# Reshaping a minibinder against a DUF2922 protein

The target is a small DUF2922 domain-containing protein from Eubacteriales bacteria.

Target sequence: MAKSLIMVFQNEAGKNVSISIPNVKDEITENDVKVVMQNIIEKNIFTSTGGDLITIMSAQVVNRDVQELSVR

The starting design was a 94-residue minibinder: DVETLDLSGDDPDSKLKFKQPVIDKLARRFFRRKKGKSSRAAQRLLRSIFREAKEAAKKEKDKEKREELAKMAKEVQELALILMNLMEDEEEEQ

In silico complex, binder last:
Amino acid sequence: MAKSLIMVFQNEAGKNVSISIPNVKDEITENDVKVVMQNIIEKNIFTSTGGDLITIMSAQVVNRDVQELSVR
Amino acid sequence: DVETLDLSGDDPDSKLKFKQPVIDKLARRFFRRKKGKSSRAAQRLLRSIFREAKEAAKKEKDKEKREELAKMAKEVQELALILMNLMEDEEEEQ
């Protein structure tokens, strides 16, 4: 089942914002995520109600287990 | 109260978005349509969608806005490729 990557940043107003990505590989590393988050800050391509994204705060991978039930 | 951008689907309520409206629309279209595609098919889709962004930039009459839009299109395309490489491939049935 797919894992989601949740990347948390802080905007100019000091509020946390997050970007989530579905179906990430099982083998992603902390360095892979750090590089992506740094790229996001450097490119400065997102906007929020509190301004630009300026700080990396945290990242987490969320596992979702799916149990398929036999209904046919 | 955390603003969230979920690149997995359609989230019209999100206040966190790409800075340029046309880029935001095209990037969201890419991630929505990428679902179920192989890595090769997704790369073709990415090129096609961001060709539209580059053509839209050429139509902008204000030189400064045109240059900013073209730059952002390139940067968002680069980010989309990076993000796609973190995601699981959908295998082609070939």
């Amino acid at each position: 089942m797919a894992k989601s990557l949740i990347m948390v940043f802080q905007n100019e107003a000091g509020k946390n914002v997050s970007i989530s990505i579905p179906n990430v590989k099982d083998e992603i590393t902390e360095n892979d995520v750090k590089v992506v988050m740094q790229n996001i800050i450097e490119k400065n391509i997102f906007t929020s109600t509190g301004g630009d994204l300026i700080t990396i705060m945290s990242a987490q991978v969320v596992n979702r287990d799916v149990q398929e039930l036999s209904v046919r | 109260d955390v603003e969230t951008l979920d690149l997995s689907g359609d989230d019209p309520d999100s206040k966190l978005k790409f800075k340029q409206p046309v880029i935001d629309k095209l990037a969201r279209r890419f991630f929505r349509r990428k679902k179920g595609k192989s890595s090769r098919a997704a790369q073709r889709l990415l090129r096609s969608i961001f060709r539209e962004a580059k053509e839209a930039a050429k139509k902008e009459k204000d030189k400064e806005k045109r240059e900013e839009l073209a730059k952002m299109a390139k940067e968002v395309q680069e980010l989309a490729l990076i993000l796609m490489n973190l995601m699981e491939d959908e295998e082609e049935e070939q």

The site on the target included a strand from Asn16 to Pro22, the loop after it, a helix face from Asp32 to Lys43, and a loop from Asn44 to Leu53. The binder met it with its first strand, the adjoining loops and its third helix. All structures and binding effects here came from computation, not experiment. Each trial was compared with the parent sequence, the best design up to that point.

## Trial 1: E3L + E75L

With E3L + E75L introduced, predicted affinity fell. The binder's Glu3 had hydrogen-bonded to the target's Ser18 and Thr49, whereas leucine only grazed Ser20 and Ile21, and the neighbouring strand pairing frayed. Binder Leu75 added contact with target Ile45, apparently too little to compensate.

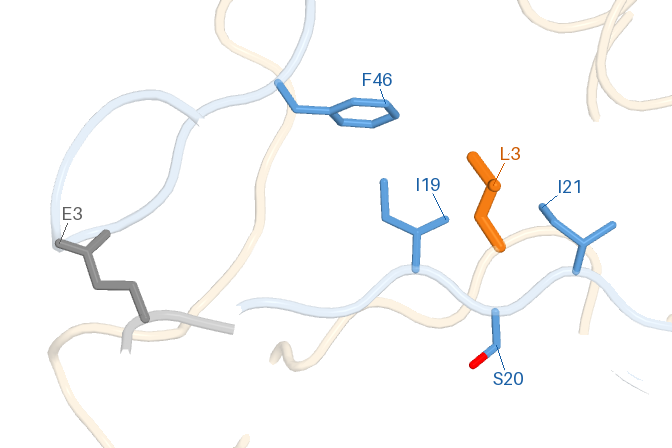
E3L near target Ile19, Ser20, Ile21 and Phe46, with the old binder laid onto the new pose; old side chains are gray, new ones orange and target residues blue. Dashes in these pictures mark polar contacts in a single prediction; the text follows the consensus of the predictions, so the two can differ.

## Trial 2: E78D + M87G

The E78D + M87G form was predicted to grip the target less tightly. The binder's shorter Asp78 kept the salt bridge to target Lys43. Glycine, having no side chain, lost the packing of binder Met87 against target Ile21 and Pro22, making it the likelier cause.

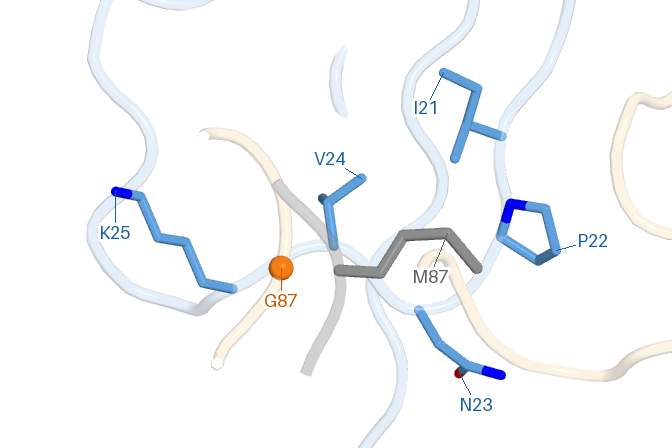
M87G beside target residues Ile21 to Lys25.

## Trial 3: E75F + L79A + L86Y

In the E75F + L79A + L86Y variant, modelled binding was far weaker than in the parent sequence. No reliable bound arrangement emerged. Binder Leu79 had rested against target Ile40, Lys43, Ile45 and Phe46, and Leu86 against Ile28, Asp32 and Val36. Shrinking one and enlarging the other may have spoiled the helix's fit, though Phe75 could also have contributed.

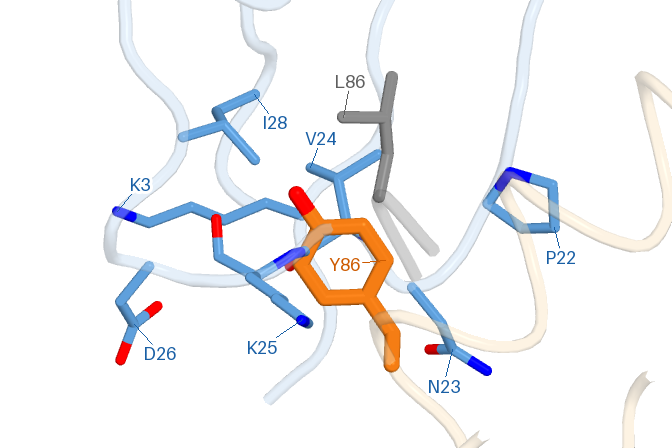
L86Y laid onto the earlier design's pose, near target Pro22 to Asp26 and Ile28.

## Trial 4: L7R + L83Y + M87R

For L7R + L83Y + M87R, the model expected binding to fall sharply. At binder position 7, arginine lost leucine's packing on target Ile19 and its backbone bond to Ser20. Binder Tyr83 and Arg87 still reached target Ile21, but these more polar groups probably suited its oily surface poorly.

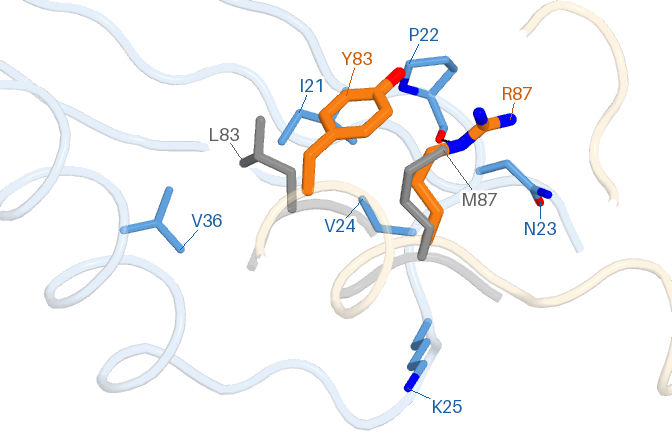
M87R and L83Y with target Ile21 to Lys25 and Val36.

## Trial 5: E3F + T4W + E88T

E3F + T4W + E88T appeared to impair binding in the model. Binder Phe3 found no lasting contact, and Trp4 traded threonine's bond with target Ser18 for packing on Ile21 and Pro22. Binder Leu5 lost its backbone pairing, suggesting a displaced strand. Thr88 removed a negative charge near target Asp26, but any benefit was outweighed.

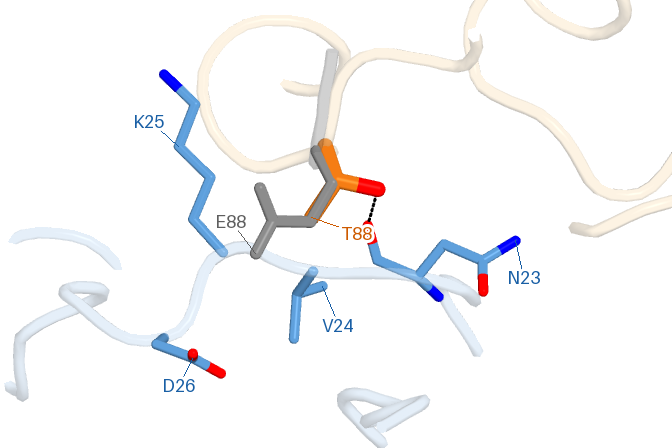
E88T beside target Asn23, Val24, Lys25 and Asp26.

## Trial 6: M72Q + I82L + E88L

The M72Q + I82L + E88L variant probably bound more strongly, according to the prediction. Binder Leu88 kept the backbone bond to target Asn23, spread across Asn23, Val24 and Lys25, and removed glutamate's likely repulsion from Asp26. Binder Leu82 settled against target Asn39, which isoleucine had only brushed, while Gln72 loosened its contact with Ile45. Their separate contributions were unresolved, and all three were carried into the new parent sequence.

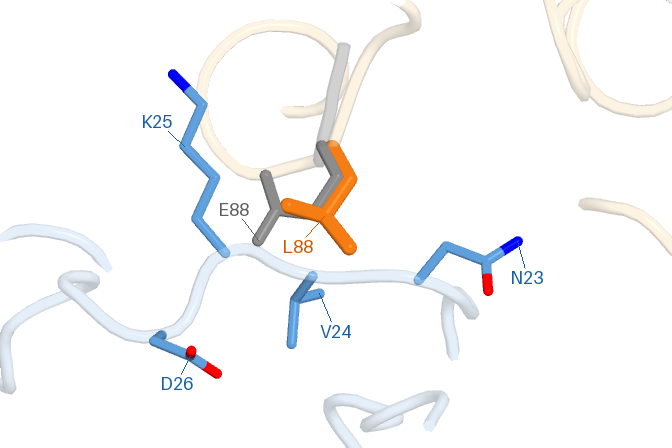
E88L with target Asn23, Val24, Lys25 and Asp26.

## Trial 7: T4L + M87D

With T4L + M87D introduced, computed affinity dropped steeply. Binder Asp87, short and charged, gave up methionine's packing on target Ile21, and Leu4 made only a glancing contact with Pro22. The binder shifted on the target, and its Glu3 lost backbone contacts with Ser18 and Thr49.

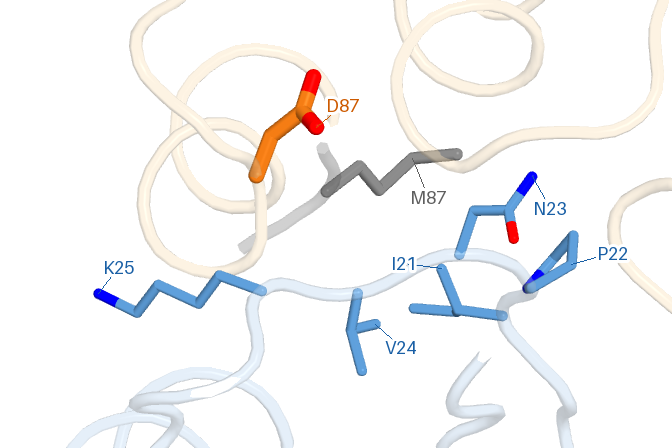
M87D near target residues Ile21 to Lys25.

## Trial 8: S8M + L79Y

The S8M + L79Y form was predicted to hold the target much less tightly. Both new residues kept their partners: target Pro22 for Met8, and Ile40, Ile45 and Phe46 for Tyr79. However, binder Leu7 lost its hold on target Ile19 and Ser20. Crowding by the larger side chains is plausible, although the contacts did not fully explain so large a loss.

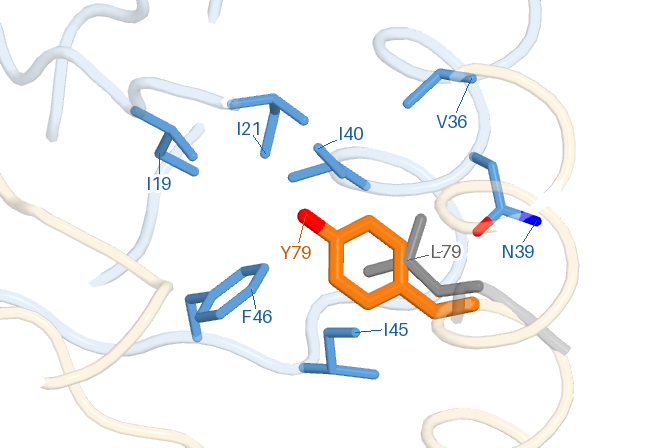
L79Y among target Ile19, Ile21, Val36, Asn39, Ile40, Ile45 and Phe46.

## Trial 9: E3S + D6S + M87L

In the E3S + D6S + M87L variant, the predicted association was far weaker than the parent's. Binder Ser6 gained a backbone bond to target Ser20, but Ser3 kept none of glutamate's contacts. Leu87 merely skimmed target Ile21 and the residues after it, suggesting that methionine's reach mattered as well as its hydrophobicity.

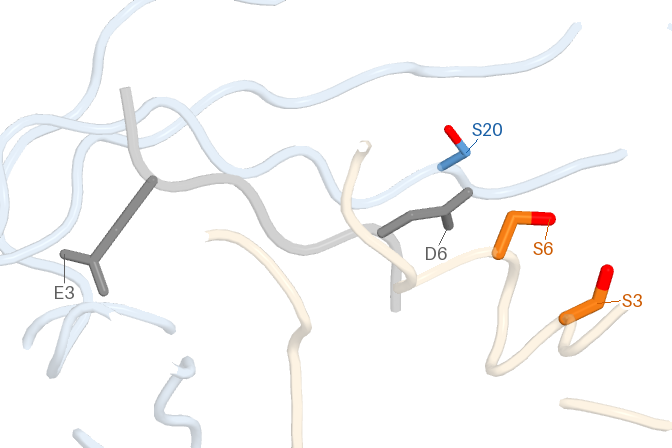
E3S and D6S near target Ser20, with the old binder laid onto the new pose.

## Trial 10: E3N + E78V

For E3N + E78V, the model expected binding to weaken. Binder Asn3 preserved contact with target Val17 and Ser18 but no longer reached Ser48 or Thr49. Val78 could not form the salt bridge to target Lys43. Either loss might have been responsible.

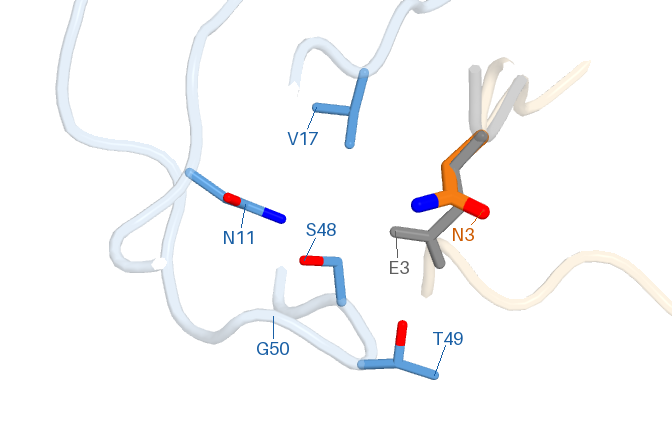
E3N with target Asn11, Val17, Ser48, Thr49 and Gly50.

## Trial 11: V2S + E3R + D6S

V2S + E3R + D6S appeared to reduce modelled binding. Binder Ser2 lost valine's contact with target Val17, and Arg3 abandoned glutamate's hydrogen bonds. The strand seemed to slip out of register: binder Ser6 and Ser8 now paired with target Ser20 and Ser18, displacing Leu5, which also left Phe46.

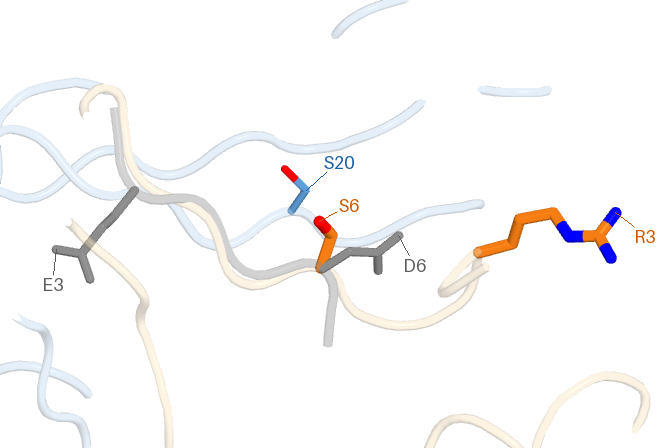
E3R and D6S near target Ser20, with the old binder laid onto the new pose.

## Trial 12: V76A + L83I

The V76A + L83I variant probably bound more strongly, by the model's estimate. Binder Ile83 touched target Ile21 and Val36 just as leucine had, while the smaller Ala76 drew back from Ile45. Binder Leu79 traded target Ile45 for Lys43. The helix may have seated more comfortably, but the contacts offered no clear explanation. Both replacements joined the parent sequence.

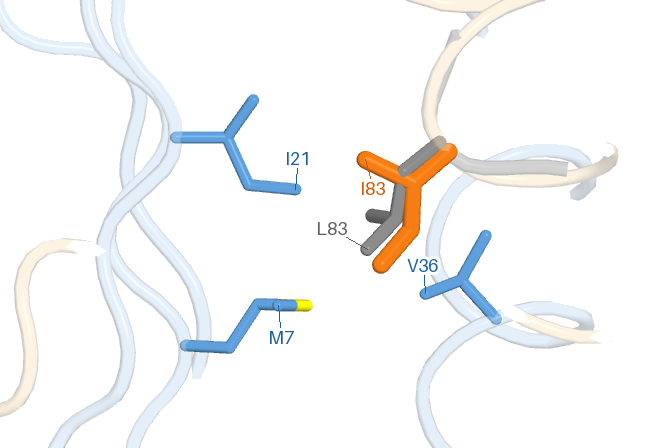
L83I with target Met7, Ile21 and Val36.

## Trial 13: D6T + E75A

With D6T + E75A introduced, predicted affinity held roughly steady. Binder Thr6 packed against target Ser20, which aspartate had scarcely met, and Ala75 touched Ile45 as well as Lys43. Small packing losses elsewhere may have offset these gains, and the parent sequence was kept.

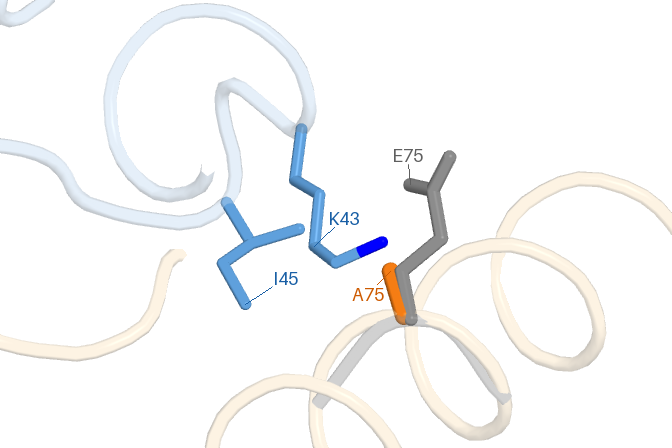
E75A beside target Lys43 and Ile45.

## Trial 14: F18E + L82H

The F18E + L82H form was expected to grip the target far less tightly. Binder Phe18 had covered target Ile45 and Phe46. Glutamate lost Ile45 and put a charge beside Phe46, probably at a cost in desolvation. Binder His82 still met target Asn39, so it seemed the lesser suspect.

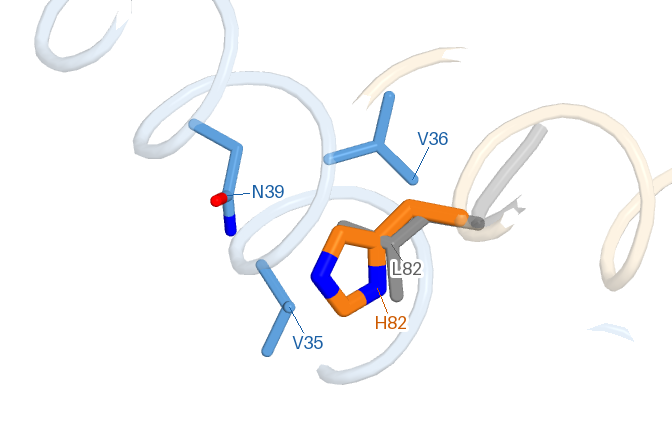
L82H with target Val35, Val36 and Asn39.

## Trial 15: L16V + K71R

In the L16V + K71R variant, computed binding was about as strong as the parent's. The binder's smaller Val16 retained target Val17 but lost Ser48 and Leu53. Arg71 hydrogen-bonded to the backbone of target Lys43, where lysine had made no lasting contact. Neither replacement was kept.

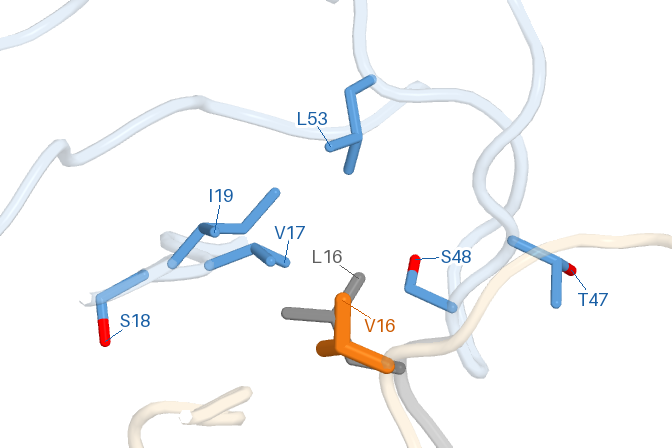
L16V near target Val17, Ile19, Thr47, Ser48 and Leu53.

## Trial 16: K71R + E75A

For K71R + E75A, the model expected binding to hold about level. Binder Arg71 again reached the backbone of target Lys43, and Ala75 added Ile45. These extra contacts brought no clear benefit, perhaps because they lay at the rim of the interface, and the parent sequence stayed.

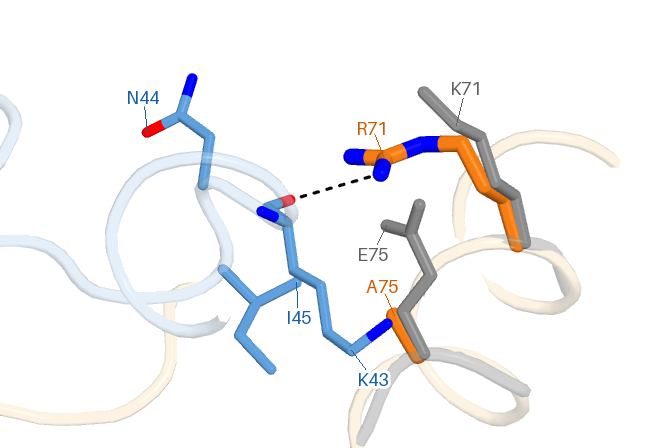
E75A and K71R beside target Lys43, Asn44 and Ile45.

## Trial 17: L16Y + M87N

L16Y + M87N appeared to impair predicted binding severely. Binder Tyr16, perhaps too bulky, lost leucine's contacts with target Val17, Ser48 and Leu53. Asn87 exchanged packing on target Ile21 for hydrogen bonds to the backbone of Pro22 and Asn23, which seemingly could not make up for the lost hydrophobic contacts.

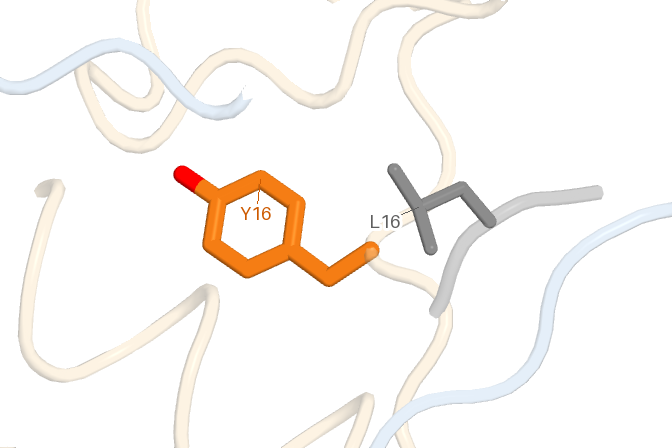
L16Y, with the old binder laid onto the new pose and no target residue close enough to draw.

## Trial 18: D6T + L16V + K71R

The D6T + L16V + K71R variant probably bound about as strongly as the parent in the model. Binder Val16 and Arg71 behaved as in trial 15, and Thr6 again packed on target Ser20 while Ser8 lost Pro22. Adding D6T thus made no evident difference, and the parent sequence was retained.

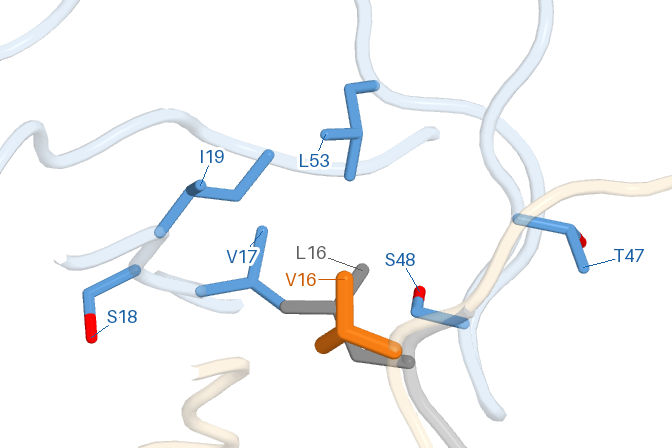
L16V with target Val17, Ser18, Ile19, Thr47, Ser48 and Leu53.

## The best design

The best design came from trial 12 and carried M72Q + V76A + I82L + L83I + E88L. It was predicted to bind better than the starting design, with a confidently modelled interface.

Final sequence: DVETLDLSGDDPDSKLKFKQPVIDKLARRFFRRKKGKSSRAAQRLLRSIFREAKEAAKKEKDKEKREELAKQAKEAQELALLIMNLMLDEEEEQ

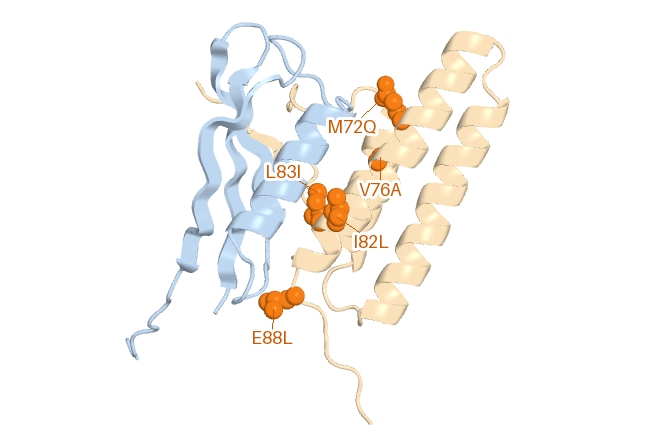
The whole final complex, with the target pale blue, the binder pale orange and side chains that differ from the start as orange spheres.

## What this target wants

Because replacements were always tested in groups, these preferences are inferences. The predictions favored a binder strand paired with target Ser18 and Ser20, with Glu3 reaching Thr49 and leucines at 5 and 7 covering Ile19 and Phe46. In the following binder loop, they favored leucine or valine at 16 and Phe18 over target Ile45 and Phe46. Binder Lys19, never varied, bridged to target Asp52.

Along the binder's third helix and tail, the predictions favored aliphatic side chains: Leu79 against target Ile40 and Phe46, Leu82 against Asn39, Ile83 against Ile21 and Val36, and Leu86 against Ile28 and Val36. They also favored Glu78 opposite target Lys43, flexible Met87 on Ile21, and uncharged Leu88 near Asp26. Binder positions 6, 71 and 75 tolerated some change.

Predicted binding fell in every variant that replaced binder Glu3 or Met87, put tyrosine at 16, 79, 83 or 86, or put a charge at 7 or 18, so those are the changes to avoid.